# Side-chain substitutions in a minibinder against Tubby C 2

The target was Tubby C 2, a protein from Halobacillus. Its binding site combined a hydrophobic helical surface with loops bearing aromatic, polar and charged side chains.

Target sequence: MQLTSNYYKLQRESIHPYQSRQFGIINKEDERVATFEEEPSTSSDLGNQFLNLINLHPICSFKMKLLTPNQEVLARLIKKKGWYNSILVQTKDENITLHFKGSISQNIFATDENGTTLFHCTGKNMASDFSIESEQGKFATIHKRSIAAPTTKEAWLSEDLYHIRANEWTKTEVLAILSTTVMIDLYYHRR

Starting minibinder, 64 residues: MTLEEHLQFAYLDLSEILEQLKNGEFDDIFQIDPAHKARAIAAIEFFKRWFRKNYPEYYRRIMG

Structure prediction before any mutation:
């Protein structure tokens, strides 16, 4: 399991918007160590399809799994339809809730099952740079880098790449911060 | 699941969302402008009327 590193890249890999969305988690050696995959029930939901048609994408529900190459489920991301500005991150050890206060504030915070704040994630530069801070101070960053579009044969390579760095973090913090990066992509960089 | 059942679930979800749109609960989340909000409300209301007219048995199941 490579989720004990201090650095990851997150890259959107799906070609079809809002259908079977997928994000690759890549280590320093350019190896895929995990993948976020959207569950099929999300993409077949007629309510979601209708909401997307009328440009209310942020209200849509979704479910994703974070999978190892061996198909082990490391986490599940769950968002309900509606005004709920939170995503539940279910892990083997505990559940974490990511909260956001709309697309302008670029402020996301994570809480444990007791409601205790684990970290704040604060964005700058049009949601391209995020600082992640706990009570002990800043311990991680997320930096978005847009890559020029490749050839048509390489269209899956990505529109955006996120660099995620930390000084020292727990397994729970890794899972929560990777999930936060998916949330940033979906809600601040809608393409 | 049948198409009719999928439409019934969409009706329920969109009904809740319609109430939230009308109450202003999404205004600060989506930066929706008044014209876009009005069009979204109208579209959902049209779908609900269309469903009620074309699938009255499924509509009655929702209403009891």
């Amino acid at each position: 399991m490579q989720l004990t590193s201090n650095y990851y890249k997150l890259q959107r890999e799906s070609i079809h918007p809002y259908q079977s969305r997928q994000f690759g988690i890549i280590n320093k050696e350019d190896e895929r160590v995990a993948t976020f995959e959207e569950e099929p029930s999300t993409s077949s939901d007629l309510g979601n399809q209708f909401l997307n048609l009328i440009n209310l994408h942020p209200i849509c529900s979704f479910k994703m799994k974070l999978l190892t190459p061996n198909q082990e489920v490391l986490a599940r991301l769950i968002k309900k339809k509606g005004w709920y500005n939170s995503i539940l991150v279910q892990t083997k050890d505990e559940n974490i809730t990511l909260h956001f206060k709309g697309s302008i504030s670029q402020n996301i915070f994570a809480t444990d099952e007791n409601g205790t704040t684990l970290f704040h994630c604060t964005g700058k530069n049009m949601a391209s740079d995020f600082s992640i801070e706990s009570e002990q101070g800043k311990f991680a960053t997320i930096h978005k880098r847009s890559i020029a579009a490749p050839t048509t044969k390489e269209a899956w390579l990505s529109e955006d790449l996120y660099h995620i760095r930390a000084n020292e973090w727990t397994k729970t913090e890794v899972l929560a911060i990777l999930s936060t990066t998916v949330m940033i992509d979906l809600y601040y960089h809608r393409r | 699941m049948t198409l009719e059942e999928h439409l019934q679930f969409a009706y329920l979800d969109l009904s809740e969302i319609l109430e939230q749109l009308k109450n202003g609960e999404f205004d600060d989340i989506f930066q929706i402008d008044p014209a876009h909000k009005a069009r979204a409300i109208a579209a959902i209301e049209f779908f609900k009327r269309w469903f009620r007219k074309n699938y009255p048995e499924y509509y009655r199941r929702i209403m009891g």

The target's helices supplied Leu46, Gly47, Phe50, Leu51, Ile54 and Ile59, and its loops supplied Asp45, Asn55, Leu56, Lys81, Gly82, Trp83 and Tyr84. The binder faced them with two helices and a connecting loop. Every structure and effect here was computed, and none was measured. Each mutant was made from, and compared with, the best design so far, called the template.

## Mutant 1: p.Ala43Asn

The substitution p.Ala43Asn, in the binder's second helix, was expected to hurt and was dropped. Alanine had grazed target Phe50 and Ile54, whereas the mutant could not be placed reliably. A polar amide may have been costly to strip of water beside these hydrophobic residues.

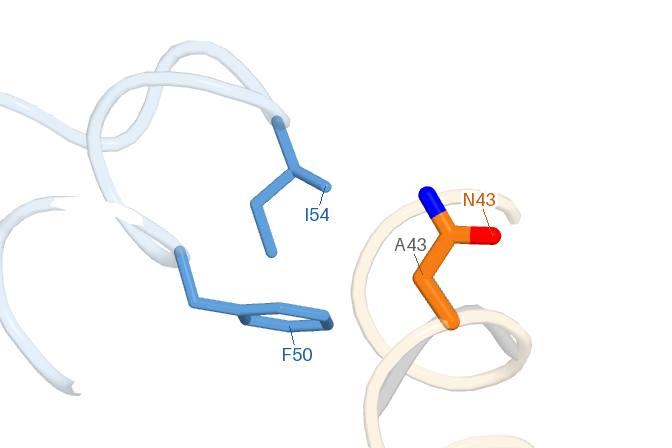
The p.Ala43Asn mutant laid onto the template's pose, with the old side chain gray, the new one orange and target Phe50 and Ile54 blue. In every panel, a dashed line is a polar contact in that particular model; a bond that most other predictions lack is treated as absent in the text.

## Mutant 2: p.Phe30Tyr + p.Phe47Gln

Together, p.Phe30Tyr + p.Phe47Gln were expected to hurt greatly, so the template stayed. Binder Phe30, in the loop, had lacked a steady partner, while Phe47 in the second helix had rested against target Phe50. Replacing that aromatic contact with an amide was a plausible cause, but the mutant's pose was uncertain and neither substitution was tested alone.

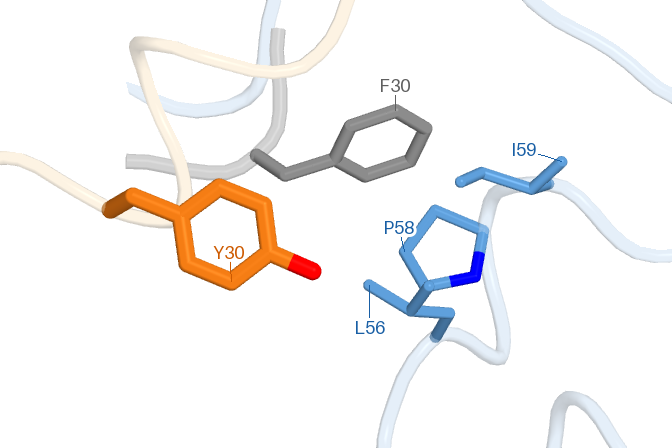
The p.Phe30Tyr substitution, overlaid on the template's pose near target Leu56, Pro58 and Ile59.

## Mutant 3: p.Phe26Tyr

In the binder's loop, p.Phe26Tyr was expected to help greatly, and this mutant became the template. Phenylalanine had lain against target Ile59, Gly82 and Trp83, and tyrosine kept the Ile59 and Trp83 contacts. Tyrosine preserves the ring while adding a hydroxyl that can form hydrogen bonds, although the contacts in this model did not explain so large a gain.

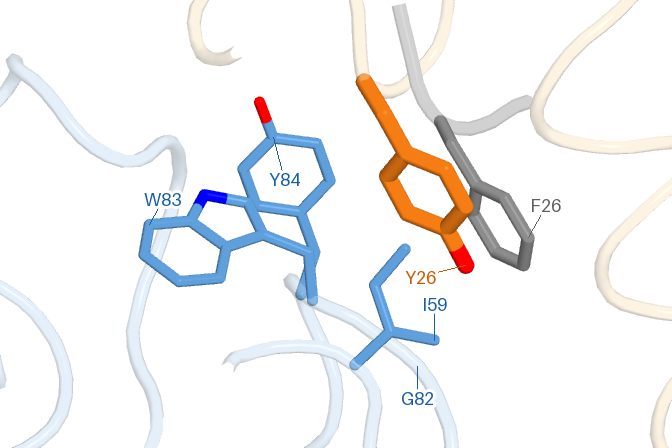
The p.Phe26Tyr substitution among target Ile59, Gly82, Trp83 and Tyr84.

## Mutant 4: p.Asp13His + p.Asp28Ala

The pair p.Asp13His + p.Asp28Ala was expected to hurt badly and was discarded. In the template, first-helix Asp13 had formed a salt bridge with target Lys81, despite lying near the like-charged target Asp45. Binder Asp28, in the loop, had hydrogen-bonded to target Tyr84. No dependable pose emerged, and the loss of either carboxylate could have contributed.

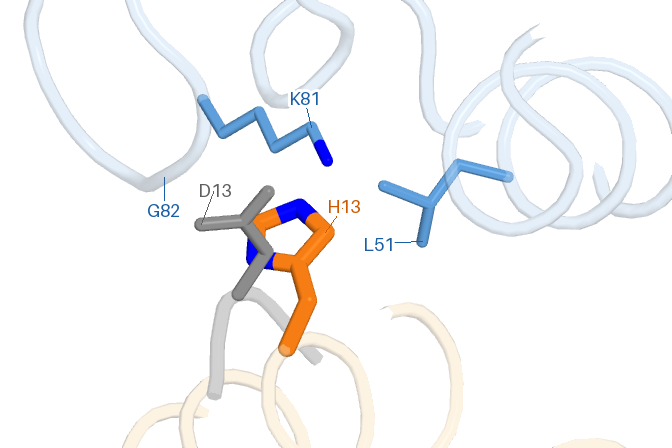
The p.Asp13His substitution beside target Leu51, Lys81 and Gly82.

## Mutant 5: p.Phe30Pro + p.Ala40Ser

Combining p.Phe30Pro + p.Ala40Ser was expected to help, and both were carried forward. Binder Phe30 had by now settled against target Leu56, whereas proline only brushed target Ser103. In the second helix, serine touched target Ile54 and Leu56 as lightly as alanine had.

The new contacts arose elsewhere in the loop, where binder Ile29, Gln31 and Ile32 met target Tyr84, Trp83 and Leu56, respectively. Proline restricts the backbone and may have favored a better-fitting loop shape, though its share could not be separated from serine's.

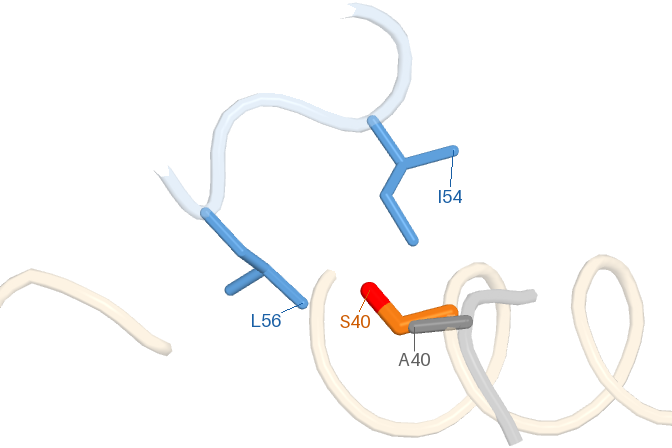
The p.Ala40Ser substitution next to target Ile54 and Leu56.

## Mutant 6: p.Gln31Leu + p.His36Phe

The substitutions p.Gln31Leu + p.His36Phe were expected to hurt severely, and neither was kept. Binder Gln31 had leaned on target Trp83. His36, in the second helix, had touched target Asn55 and hydrogen-bonded to the backbone of target Ile54. Phenylalanine's side chain cannot make that bond, which offered one possible reason, but the mutant gave no trustworthy pose to inspect.

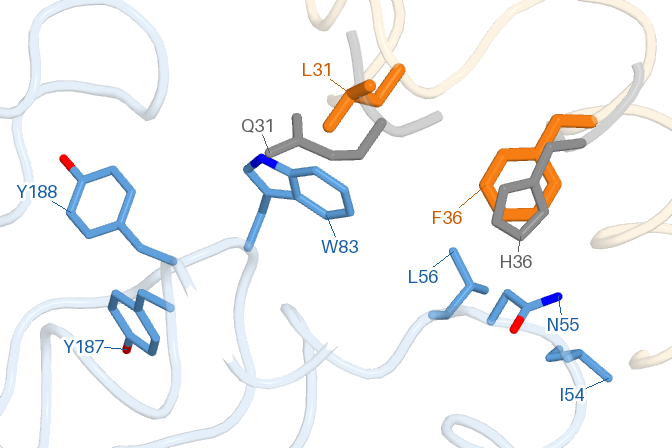
The p.Gln31Leu + p.His36Phe pair with target residues including Ile54, Asn55, Leu56 and Trp83.

## Mutant 7: p.Tyr26Phe

The reversal p.Tyr26Phe was expected to hurt greatly, so tyrosine stayed. In this template, binder Tyr26 contacted target Ile59, Trp83 and Tyr84 and hydrogen-bonded to the Trp83 backbone. Phenylalanine still met Ile59 and Trp83 but lost the bond and the Tyr84 contact. Since only a hydroxyl distinguishes these side chains, that group probably helped to secure the ring against the target's loop.

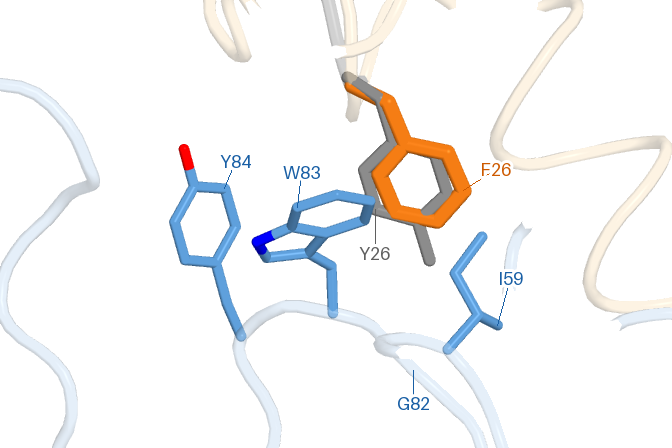
The p.Tyr26Phe substitution among target Ile59, Gly82, Trp83 and Tyr84.

## Mutant 8: p.Ile29Leu + p.Ser40Tyr

Introducing p.Ile29Leu + p.Ser40Tyr was expected to hurt markedly, and the template stood. Binder Ile29 had nestled against target Trp83 and Tyr84, while Ser40 had just reached target Ile54 and Leu56. The mutant's placement was unreliable. Tyrosine may have been too bulky, or leucine's different branching may have fitted the two rings poorly.

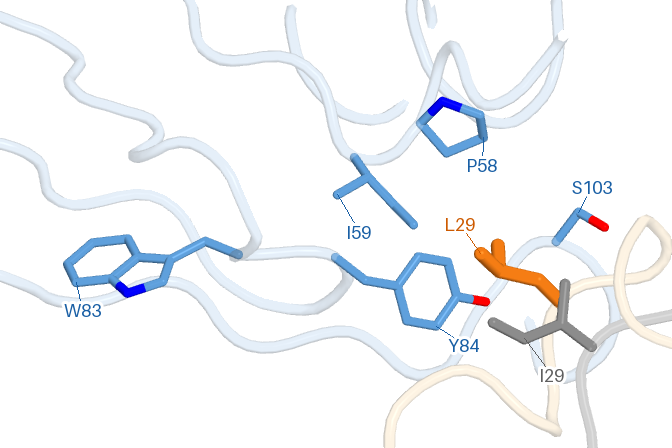
The p.Ile29Leu substitution with target residues including Ile59, Trp83 and Tyr84.

## Mutant 9: p.Ala10Leu + p.Leu14Ile

In the first helix, p.Ala10Leu + p.Leu14Ile were expected to hurt badly and were set aside. Binder Ala10 had sat against target Leu46, and binder Leu14 against target Phe50 and Leu51. The new contacts could not be established. Both positions remained hydrophobic, so shape was the likelier problem: leucine adds bulk, and isoleucine branches closer to the helix backbone.

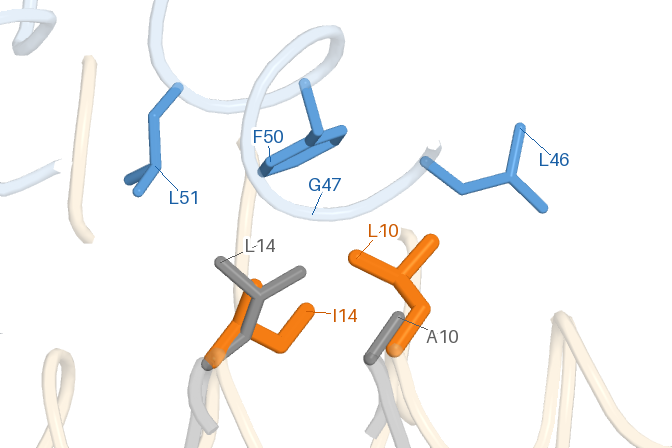
The p.Ala10Leu + p.Leu14Ile pair facing target Leu46, Gly47, Phe50 and Leu51.

## Mutant 10: p.Ile17Leu

On its own, p.Ile17Leu was expected to hurt greatly, and isoleucine was retained. This first-helix residue had pressed against target Ile59, while the leucine mutant found no convincing pose. The two side chains are isomers, which suggested that the fit depended on branching as well as size and hydrophobicity.

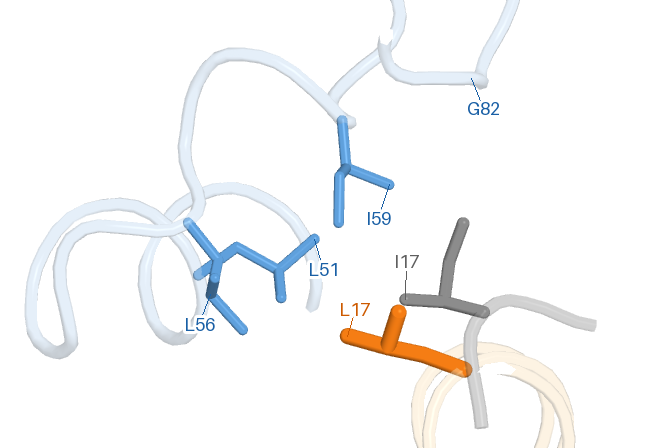
The p.Ile17Leu substitution near target Leu51, Leu56, Ile59 and Gly82.

## Mutant 11: p.Asp28Gln + p.Pro30Ser

The loop substitutions p.Asp28Gln + p.Pro30Ser were expected to hurt severely and went no further. Binder Asp28 had hydrogen-bonded to target Tyr84, and Pro30 had skimmed target Ser103. The mutant could not be positioned with confidence. Removing proline may have loosened the loop, although glutamine could also have been responsible.

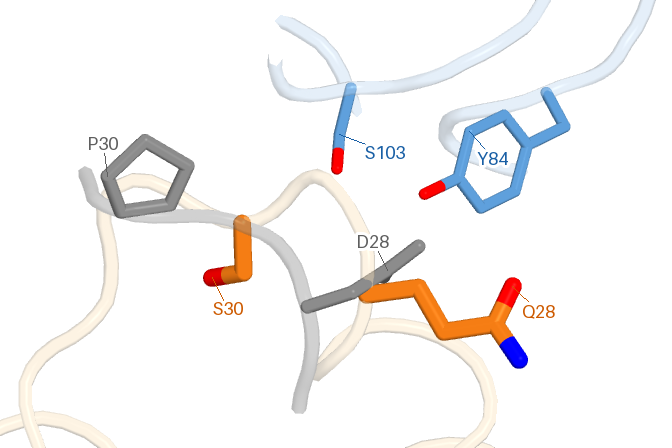
The p.Asp28Gln + p.Pro30Ser mutant laid onto the template's pose beside target Tyr84 and Ser103.

## Mutant 12: p.Phe9Glu + p.Asp28Tyr

The pair p.Phe9Glu + p.Asp28Tyr was expected to help and entered the template. Neither side chain at position 9, in the first helix, had a steady target partner. Binder Tyr28 only grazed target Tyr84, giving up aspartate's hydrogen bond, and binder Tyr26 also lost its contact with that residue. The contacts did not explain the gain, but they suggested that both lost interactions were dispensable.

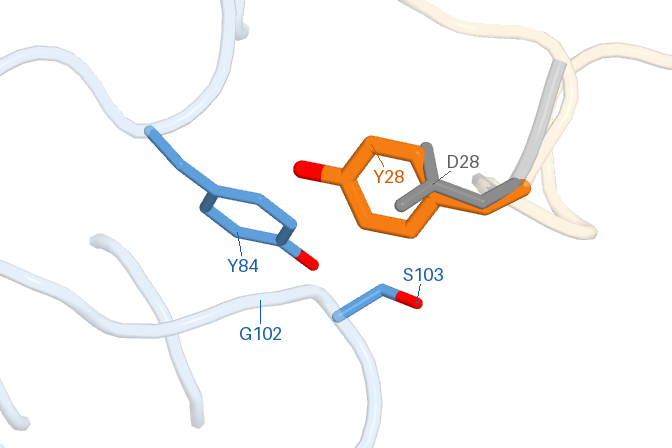
The p.Asp28Tyr substitution near target Tyr84, Gly102 and Ser103.

## Mutant 13: p.Asp13Phe + p.Tyr28Phe

Together, p.Asp13Phe + p.Tyr28Phe were expected neither to help nor to hurt appreciably, leaving the template unchanged. Binder Phe13 traded the salt bridge for packing against target Gly47, Leu51 and Lys81. Binder Phe28 exchanged a faint touch on target Tyr84 for contacts with target Asn85, Phe100 and Gly102.

The pose also shifted. Binder His6 met target Ser44 and hydrogen-bonded to its backbone, and binder Leu14 reached target Gly47. Meanwhile, binder Ile17 left target Lys81, and binder Tyr26 lost both its packing and its hydrogen bond with target Trp83. The gains and losses apparently balanced.

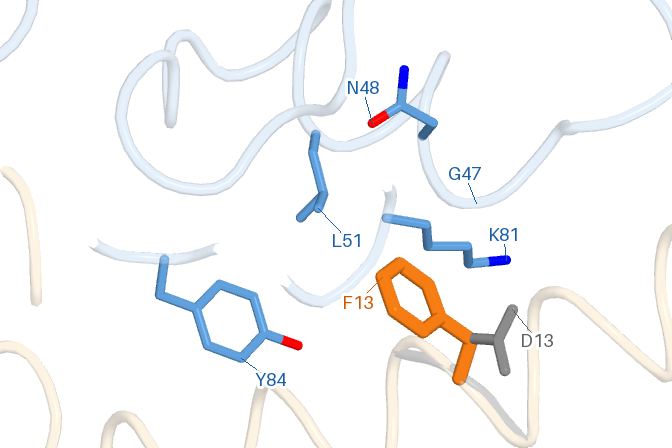
The p.Asp13Phe substitution, with the old binder laid onto the new pose near target Gly47, Leu51 and Lys81.

## Mutant 14: p.Ala43Phe

In the second helix, p.Ala43Phe was expected to hurt, so alanine remained. The ring packed against target Phe50 and Ile54, which alanine had scarcely reached, but binder Ile29 lost contact with target Tyr84. Since asparagine had also fared worse here, larger side chains may have disturbed the overall fit, whatever their polarity.

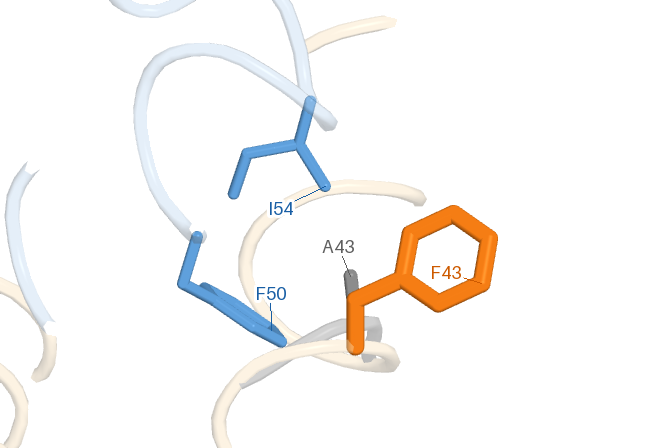
The p.Ala43Phe substitution beside target Phe50 and Ile54.

## Mutant 15: p.Leu3Met

Little difference was expected from p.Leu3Met, and it was not adopted. At the start of the binder's first helix, both leucine and methionine made only glancing contact with target Leu46. This position probably contributed too little for the exchange to matter.

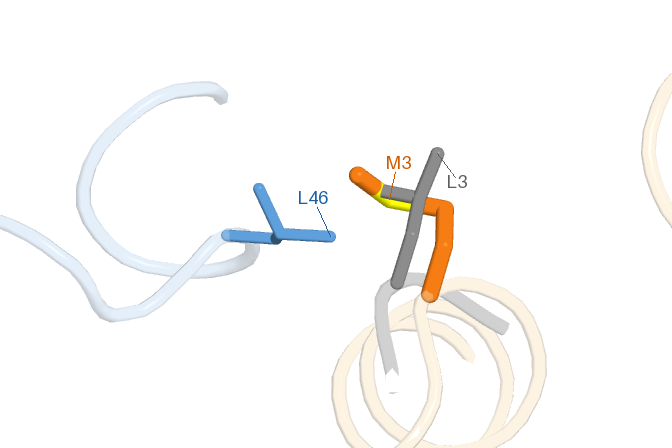
The p.Leu3Met substitution next to target Leu46.

## Mutant 16: p.Asp13Glu + p.Ile29Met

Combining p.Asp13Glu + p.Ile29Met was expected to hurt greatly, and the template was kept. Glutamate preserved the salt bridge to target Lys81 and remained near target Asp45. Methionine held on to target Trp83 but lost Tyr84. Binder His6 gained packing and a backbone hydrogen bond with target Ser44, and binder Ile17 reached target Leu51. Flexible methionine may have supported the loop less well than isoleucine, though glutamate's extra length could also have mattered.

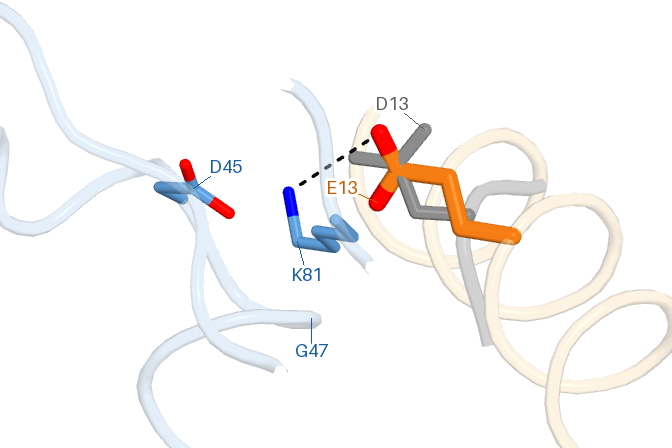
The p.Asp13Glu substitution with target Asp45, Gly47 and Lys81.

## What the target wanted from a binder

The best design was mutant 12, carrying p.Phe9Glu + p.Phe26Tyr + p.Asp28Tyr + p.Phe30Pro + p.Ala40Ser. Relative to the start, this set was expected to help greatly, and its interface was modelled with confidence.

Final sequence: MTLEEHLQEAYLDLSEILEQLKNGEYDYIPQIDPAHKARSIAAIEFFKRWFRKNYPEYYRRIMG

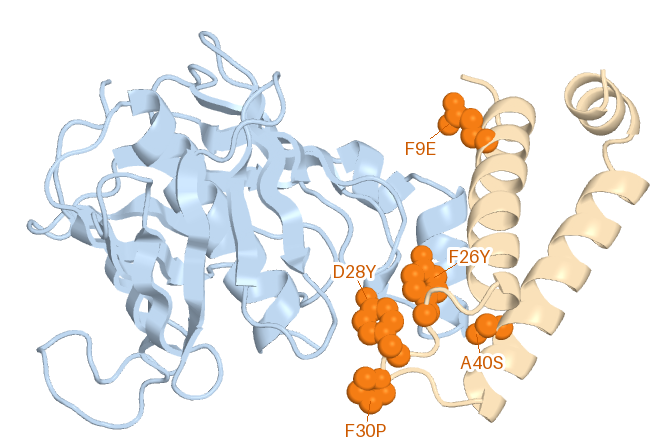
The final complex, with the target pale blue, the binder pale orange and side chains that differ from the start as orange spheres.

In the binder's loop, the predictions most clearly favored tyrosine at position 26, with its ring against target Ile59 and Trp83 and a hydrogen bond to the Trp83 backbone. Binder Ile29, Gln31 and Ile32 also gathered around that tryptophan. Isoleucine at 29 and proline at 30 appeared preferable, although that evidence came from paired substitutions.

Along the helices, the favored design set binder His6, Leu7 and Ala10 against target Leu46, binder Leu14 and Phe47 against target Phe50, and binder Ile17 against target Ile59. Binder His36 supplied a hydrogen bond to the target's Ile54 backbone. Binder Asp13 paired with target Lys81, although a double mutant with phenylalanine there did about as well in a shifted pose.

The predictions disfavored removing the hydroxyl at binder position 26, using leucine at 17, and replacing the small Ala43 with asparagine or phenylalanine. Overall, they favored closely fitting hydrophobic side chains supported by hydrogen bonds to the target's backbone, and additional contacts alone did not ensure a better design.